The target is a DNA-binding transcriptional regulator of the ArsR family.

Target sequence: MPTRAKDSAADQLFGALANPTRRDILDLLLDGERSAGEIAARFAMSRPSVSEHLRALRDAGLVAERAAGRQVFYALVPEPWTELRDWLAPHERFWRERMRRLRATLDALPDDQEPGAEPHDHSADDHSPADQSSHDPETDRT

Starting antibody Fv, numbered sequentially along each chain: VH: QVQLQESGPGLVKPSETLSLTCTVSGYSDDFIIFWNWIRQPFGKGLEWMGYISSRGYTKFNPSLKNRVTISRDTSKNQFSLKLSSVTAADTAVYYCARSDLNRALDYWGQGTTVTVSS VL: DIQMTQSPSSLSASVGDRVTITCRASQDIFKNLNWYQQKPGKAPKLLIYYAGKLASGVPSRFSGSGSGTDYTFTISSLQPEDIATYFCQQGLFNPYTFGGGTKLEIK

Here is the predicted structure of the unmutated complex.
């Protein structure tokens, strides 16, 4: 039986991240803590709406709050972000590697800037899609 | 490996502006990074002064109340501290340091001593 | 501001001893507690982050634990090169704040 804590933590994390407003709040908090008022002003939201989102984020462990007089400040809790990053890292490397291989394959193909490179797609004589020099007199991008 | 090095004048007159630069080598801004200034007055503990993030956002210690400016010159891999209206109480060793999303200060400069004196 | 109360302020121990330093935050910092070593004339060096995670290249004799407001730093077997001042720091809420330090000496 899988460990309940691991599955539950991931489900809570992705559940909290499914809402686009909550993702935008988290992005704002990447650069440091902010008050509920600052968040509300940035998103043109009422204080109750902001409080509901922040409560959902806090309950998911993604933000922490502190009181400072009458204000409440919210900060991003780094651990869930670190775990998400670690979970994503193999997936990112996978796609980065595939894109790099694709680029290398495309760079190895002949550049069809010359009319003769694909002669038979011009079954009508004298037409070619903007042949030739049109894309790059600077062939620095081979 | 990231390396940081502070530079700037070691002596500043009272009421003037202290100005320091931190030069970063081995640097990459592929992630959210925070460039911090910390100081250590003689006989006292460490005081965080503020940071500038890799996205340009700044935060300052409220105890320094409008006296601190932190800026970044990405073309030179540098970030800078200005502290206005200095007094003898601002005499300290000044460190620049890096943090990431873990908010721990994982790379530090060697520190530079700044003395505020007539 | 979150106050960080570190104790003891100084400590004397023999090589091979187990050394423990404590740090108390004035409010919950959700394990965002870091430990630094500062040798005389040098900058602080990060040893432990997020209460108990070892920084790269740090010997395993160093460890940390804690949650909420109470945190502990331990050297399992003191070595001569561990003479330094040790600081805790909370890194969650601005301003970031440090403990007062613990000066560690060898008997």
């Amino acid at each position: 039986m899988p460990t309940r804590a691991k599955d539950s933590a991931a489900d809570q994390l992705f559940g909290a991240l499914a809402n686009p407003t909550r993702r935008d709040i988290l992005d704002l908090l990447l650069d440091g803590e902010r008050s509920a008022g600052e968040i509300a002003a940035r998103f043109a939201m009422s204080r109750p709406s902001v409080s509901e989102h922040l409560r959902a984020l806090r309950d998911a462990g993604l933000v922490a709050e502190r009181a400072a007089g009458r204000q409440v400040f919210y900060a991003l809790v780094p651990e869930p972000w670190t775990e998400l990053r670690d979970w994503l890292a193999p997936h990112e490397r996978f796609w980065r590697e595939r894109m790099r291989r694709l680029r290398a394959t495309l760079d190895a193909l002949p550049d069809d800037q010359e009319p003769g490179a694909e002669p038979h797609d011009h079954s009508a004589d004298d037409h070619s899609p903007a042949d030739q020099s049109s894309h790059d007199p600077e062939t620095d991008r081979t | 490996q990231v390396q940081l090095q502070e530079s700037g004048p070691g002596l500043v007159k009272p009421s003037e502006t202290l100005s320091l630069t931190c030069t970063v080598s081995g640097y990459s801004d592929d992630f959210i990074i925070f460039w911090n200034w910390i100081r250590q007055p003689f006989g006292k503990g460490l005081e965080w002064m503020g940071y500038i993030s890799s996205r340009g956002y700044t935060k300052f210690n409220p105890s320094l109340k409008n006296r601190v400016t932190i800026s970044r010159d990405t073309s030179k891999n540098q970030f800078s501290l200005k502290l206005s209206s200095v007094t003898a109480a601002d005499t300290a060793v000044y460190y620049c340091a890096r943090s990431d999303l873990n908010r721990a200060l994982d790379y530090w400069g060697q520190g530079t001593t700044v003395t505020v004196s007539s | 501001d979150i106050q960080m109360t570190q104790s003891p302020s100084s400590l004397s121990a023999s090589v091979g001893d187990r050394v423990t330093i404590t740090c108390r935050a004035s409010q919950d910092i959700f394990k965002n507690l870091n430990w630094y070593q500062q040798k005389p004339g040098k900058a602080p060096k990060l040893l432990i982050y997020y209460a108990g995670k070892l920084a790269s290249g740090v010997p395993s004799r160093f460890s940390g634990s804690g949650s909420g407001t109470d945190y502990t730093f331990t050297i399992s077997s003191l070595q001569p090169e561990d003479i330094a001042t040790y600081f805790c720091q909370q890194g969650l809420f601005n301003p970031y704040t440090f403990g007062g330090g613990t000066k560690l000496e060898i008997k």

All structures and binding effects described here come from prediction, not measurement.

When heavy K59R + heavy N102S + light G91S is modeled, the complex with the target is stabilized. Heavy R59 keeps the lysine's hydrogen bond to the backbone of target E33 and also rests against G32, despite the like charge of R34 nearby. Heavy S102 only grazes the target, and light S91 makes no lasting contact. Heavy L101 newly meets target L76 and W81, a hydrophobic pairing that may contribute. This mutant becomes the incumbent, with all three mutations carried forward.

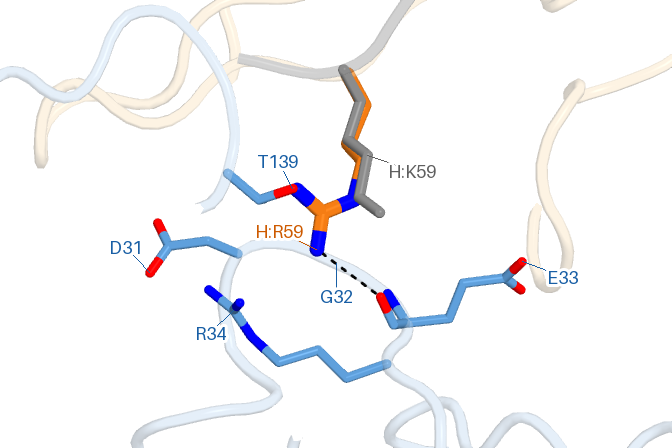
Heavy K59R near target G32, E33 and R34, with the old binder laid onto the new pose (old side chain gray, new orange, target blue). The close-ups each come from a single predicted structure, whose polar contacts are dashed; the text follows the consensus of the predictions, so the two can differ.

With heavy Y27R + light F30W + light F93Y in place, the binder is predicted to underperform the incumbent. Heavy position 27 stays off the target, and light W30 touches target A64 as the phenylalanine does. Light Y93 hydrogen-bonds to the backbone of target E65 but gives up packing against A64 and E65, possibly a poor exchange.

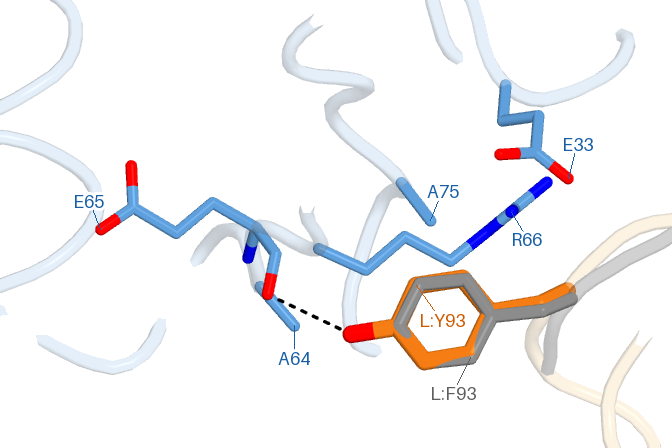
Light F93Y beside target A64, E65, R66 and A75.

Heavy R55S + light Y50L + light L92S makes the antibody bind worse in the prediction. Heavy R55 forms salt bridges with target D27 and D31, whereas serine manages only a hydrogen bond to D31. Light L50 trades target P78 for T82, and light S92 barely reaches target A75. Lost charge pairing and thinner packing are both plausible costs.

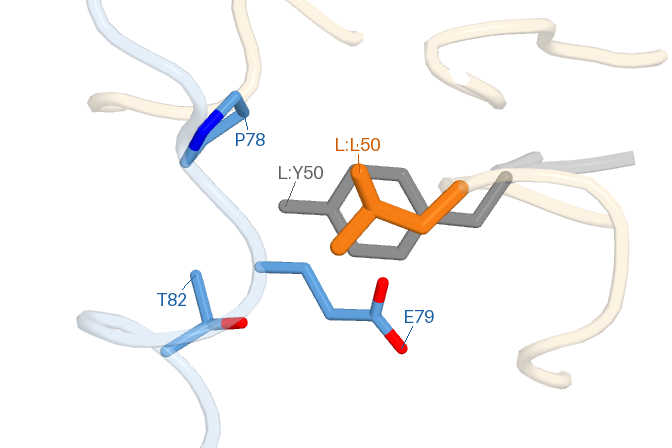
Light Y50L with target P78, E79 and T82.

When heavy Y51S + heavy S53K is modeled, the complex is strongly destabilized. Both original residues hydrogen-bond to target D31, the tyrosine to its backbone. Heavy S51 falls short of the target, and although heavy K53 forms a salt bridge with D31, the antibody shifts and heavy R55 loses target D27. A new charge pair seems unable to replace a fitted network.

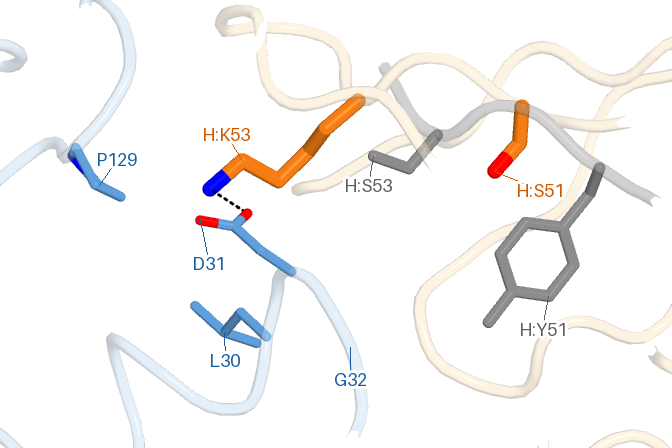
Heavy Y51S and S53K near target L30, D31 and G32.

With heavy R55N + heavy S102L in place, predicted binding falls far below the incumbent's. Heavy L102 gains contact with target P78 and T82, but the pose moves, and heavy N55 retains none of the arginine's interactions with target D27, L30 and D31.

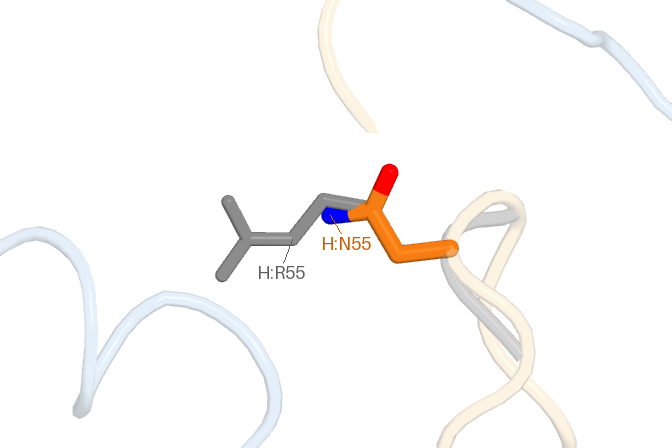
Heavy R55N, with the old binder laid onto the new pose and no target residue close enough to draw.

Heavy F34Y + heavy R59Y + light F93N makes predicted binding much worse. The mutations alter residues that touch target D31, G32 and E33, and the strand surface at A64–R66 and A75. No reliable binding arrangement emerges, so the damage cannot be traced to particular new contacts.

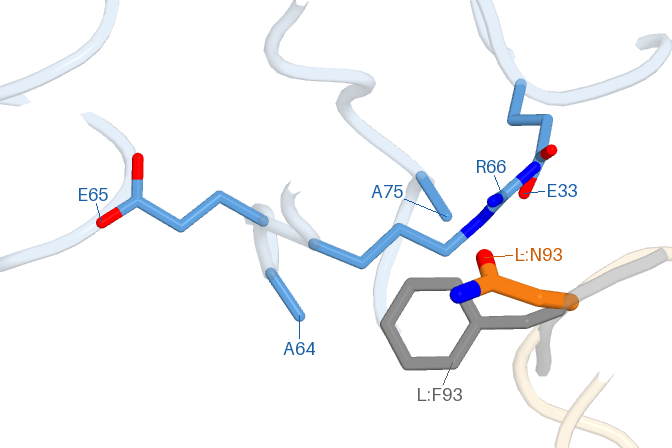
Light F93N laid onto the earlier design's pose, near target A64, E65, R66 and A75.

When heavy F34H + light Q27Y + light F93W is modeled, the stability of the complex is essentially unaffected. Light W93 extends the aromatic contact to target F73, light Y27 leans on target R66, and heavy H34 trades contact with target D31 for a hydrogen bond to the L30 backbone. In the shifted pose, heavy D100 pairs with target R85, while heavy L101 leaves target L76. Gains and losses may cancel, and the incumbent stays.

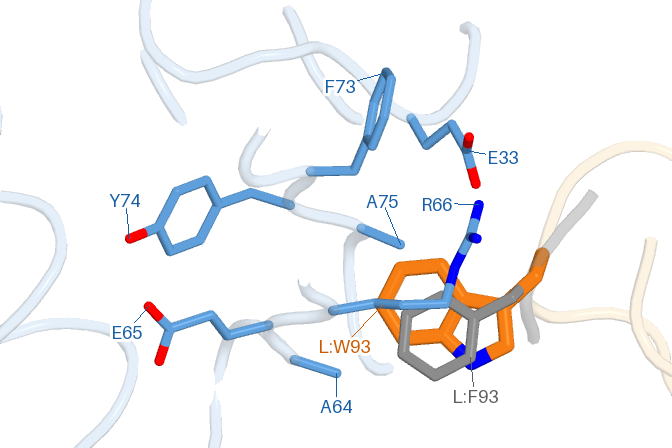
Light F93W with target A64, E65, R66, F73 and A75.

With heavy Y27W + heavy F60Y + light F93Y in place, the binder is expected to trail the incumbent. Neither heavy position holds the target before or after mutation. Light Y93 again swaps packing for a hydrogen bond to the backbone of target E65, this time as the pose moves. The recurrence suggests that a hydroxyl suits this site poorly, though it is never tested alone.

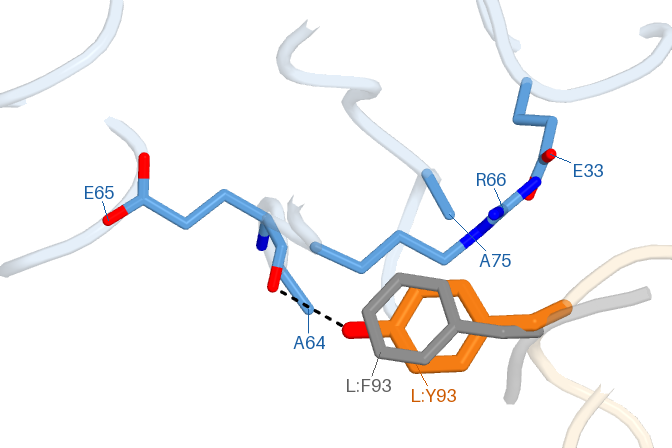
Light F93Y near target A64, E65, R66 and A75.

Heavy Y51F + light F93L weakens predicted binding sharply. Phenylalanine lacks the hydroxyl with which heavy Y51 can bond to the backbone of target D31, and leucine offers the target's strands less surface than an aromatic ring. Either change could matter, but the complex is too uncertain to tell.

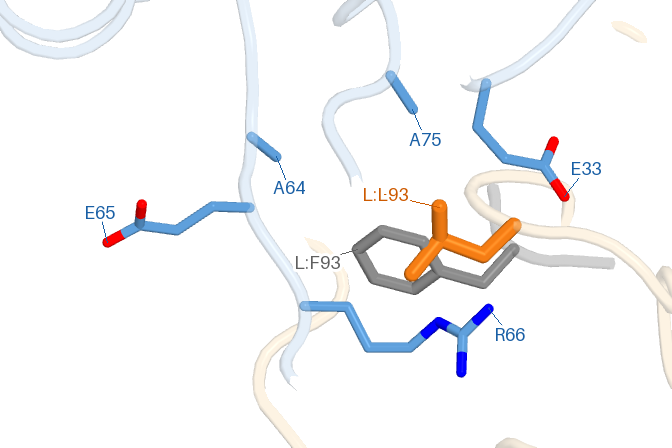
Light F93L beside target A64, E65, R66 and A75.

When heavy F31V + heavy S53V + light Y50H is modeled, the complex is destabilized. Heavy V31 loses the phenylalanine's contact with target R85. Heavy V53 touches target D31 but cannot hydrogen-bond through its side chain, and light H50 keeps target P78 while losing E79. The antibody also shifts, loosening its hold on target L30 and G32.

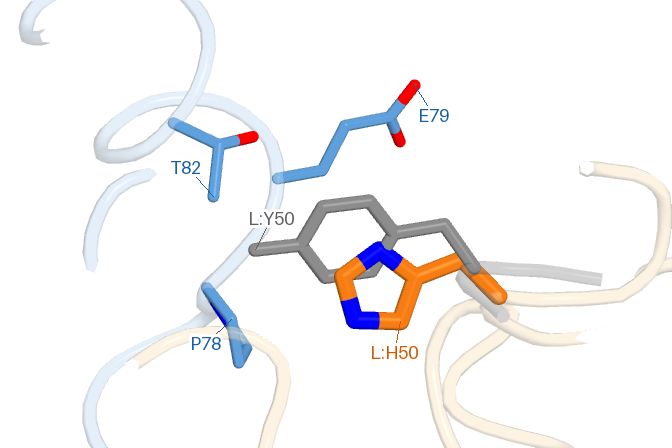
Light Y50H with target P78, E79 and T82.

With heavy Y51K + heavy R55Y + heavy T58Y in place, the binder is computed to lag far behind the incumbent. Heavy T58 has no steady partner, but heavy Y51 and R55 both hold target D27 or D31. Replacing them together plausibly dismantles that anchor, although no dependable pose is available to confirm it.

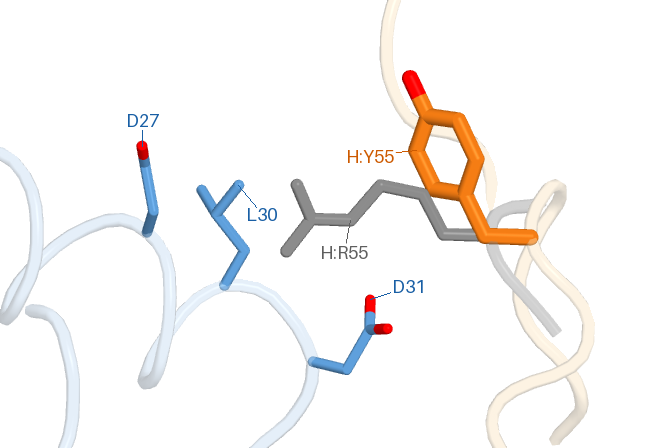
Heavy R55Y near target D27, L30 and D31.

Light K53R + light F93W makes the antibody bind better in the prediction. Light position 53 exchanges a salt bridge with target E79 for one with D86, despite approaching the positive R85. Light W93 keeps the phenylalanine's contacts and adds target F73 and Y74, so its broader ring seems well matched to the strand surface. Since tryptophan earlier appears in a mutant with no net gain, neither mutation earns sole credit. Both pass into the new incumbent.

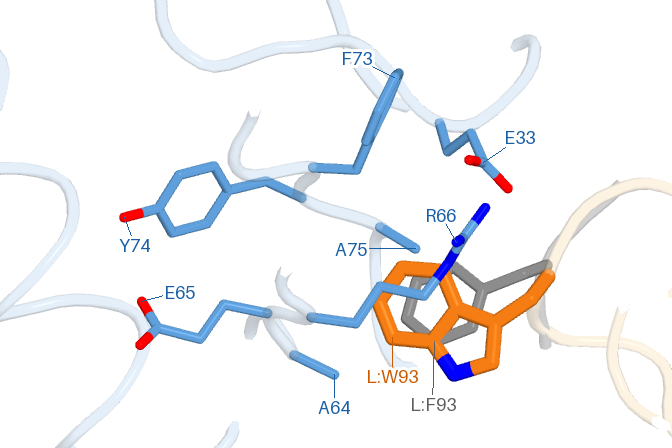
Light F93W against target A64, E65, R66, F73, Y74 and A75.

When heavy Y51K + light Y50E is modeled, the complex is less stable than the new incumbent's. Heavy K51 preserves the hydrogen bond to the backbone of target D31, and light E50 preserves the one to target T82. However, the tyrosine's packing over target P78, E79 and T82 disappears, an acid is placed near an acidic stretch of helix, and the pose moves. Keeping these hydrogen bonds is apparently not enough.

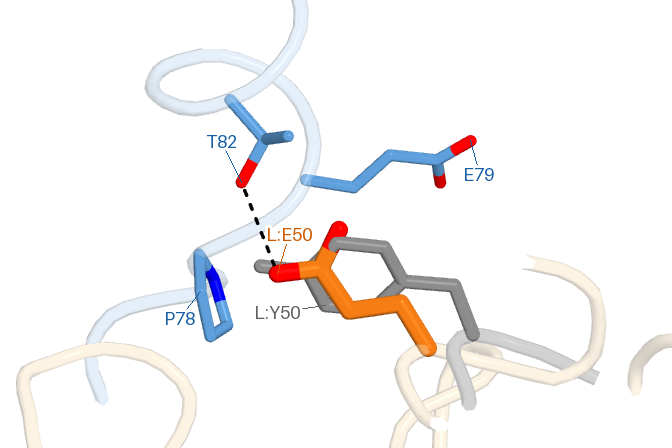
Light Y50E with target P78, E79 and T82.

With heavy R55H + heavy Y57T in place, the binder is predicted to roughly match the incumbent, which is retained. The arginine's salt bridges vanish, but heavy H55 and T57 both touch and hydrogen-bond to target D31. Close polar contacts to this aspartate may therefore compensate for the lost charge pairing.

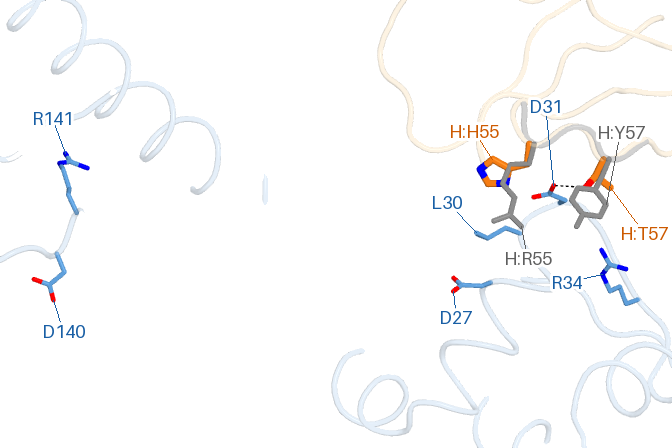
Heavy R55H and Y57T near target D27, L30, D31 and R34.

Heavy R55I + heavy Y57M lowers predicted binding. Heavy I55 loses touch with the target, heavy M57 merely rests against target D31, and heavy S53 loses its hydrogen bond to that residue. Heavy R59 picks up the D31 backbone, but the contrast with the previous mutant suggests that the carboxylate needs polar partners.

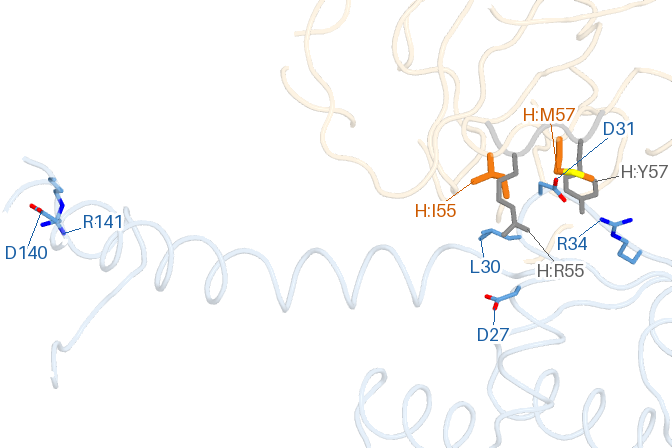
Heavy R55I and Y57M near target D27, L30, D31 and R34.

When heavy F31K + heavy L101V is modeled, the complex is destabilized. In the incumbent, heavy F31 lies against target L30, and heavy L101 against target L76, P78 and W81. The lysine makes no lasting contact, and the shorter valine only brushes L30 and P78. Heavy I32 also leaves target L30, consistent with a loss of hydrophobic fit.

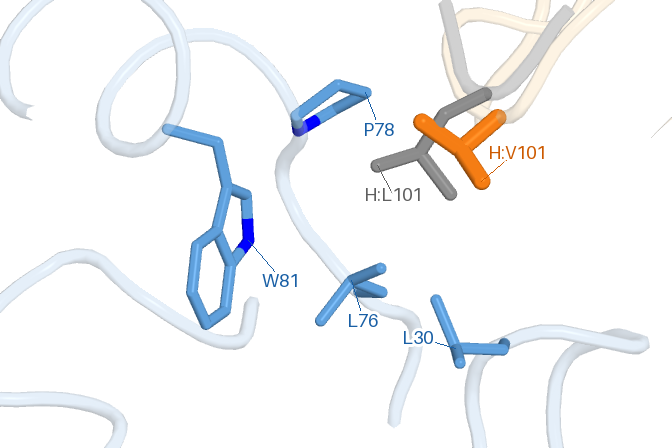
Heavy L101V with target L30, L76, P78 and W81.

The best design overall carries heavy K59R + heavy N102S + light G91S + light K53R + light F93W. It has a confidently modeled interface and is predicted to bind far better than the starting antibody.

Final sequence: VH: QVQLQESGPGLVKPSETLSLTCTVSGYSDDFIIFWNWIRQPFGKGLEWMGYISSRGYTRFNPSLKNRVTISRDTSKNQFSLKLSSVTAADTAVYYCARSDLSRALDYWGQGTTVTVSS VL: DIQMTQSPSSLSASVGDRVTITCRASQDIFKNLNWYQQKPGKAPKLLIYYAGRLASGVPSRFSGSGSGTDYTFTISSLQPEDIATYFCQQSLWNPYTFGGGTKLEIK

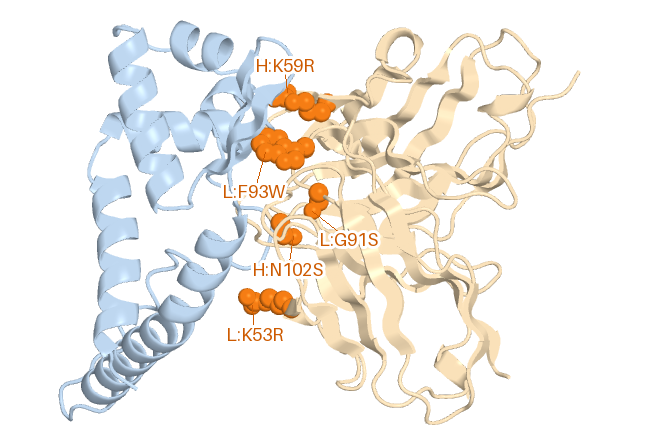
The final complex, with the target pale blue, the binder pale orange and side chains that differ from the start as orange spheres.

The predictions favor a polar grip on target D27 and D31, supplied by heavy Y51, S53 and R55, with heavy R59 bonding to the backbone of target E33. Histidine at heavy 55 is tolerated alongside threonine at heavy 57. Around this anchor, they favor hydrophobic side chains with enough reach: heavy F31 and I32 on target L30, and heavy L101 on target L76, P78 and W81.

On the light chain, the favored design places a broad aromatic ring, W93, over target A64–R66 and F73–A75, and Y50 over target P78, E79 and T82. Light K31 and R53 supply positive partners for target E79 and D86. Because every mutant combines changes, these preferences remain inferences. The predictions argue against replacing heavy Y51, stripping polar partners from target D31, shortening the hydrophobic contacts, or putting tyrosine or a smaller, nonaromatic residue at light 93.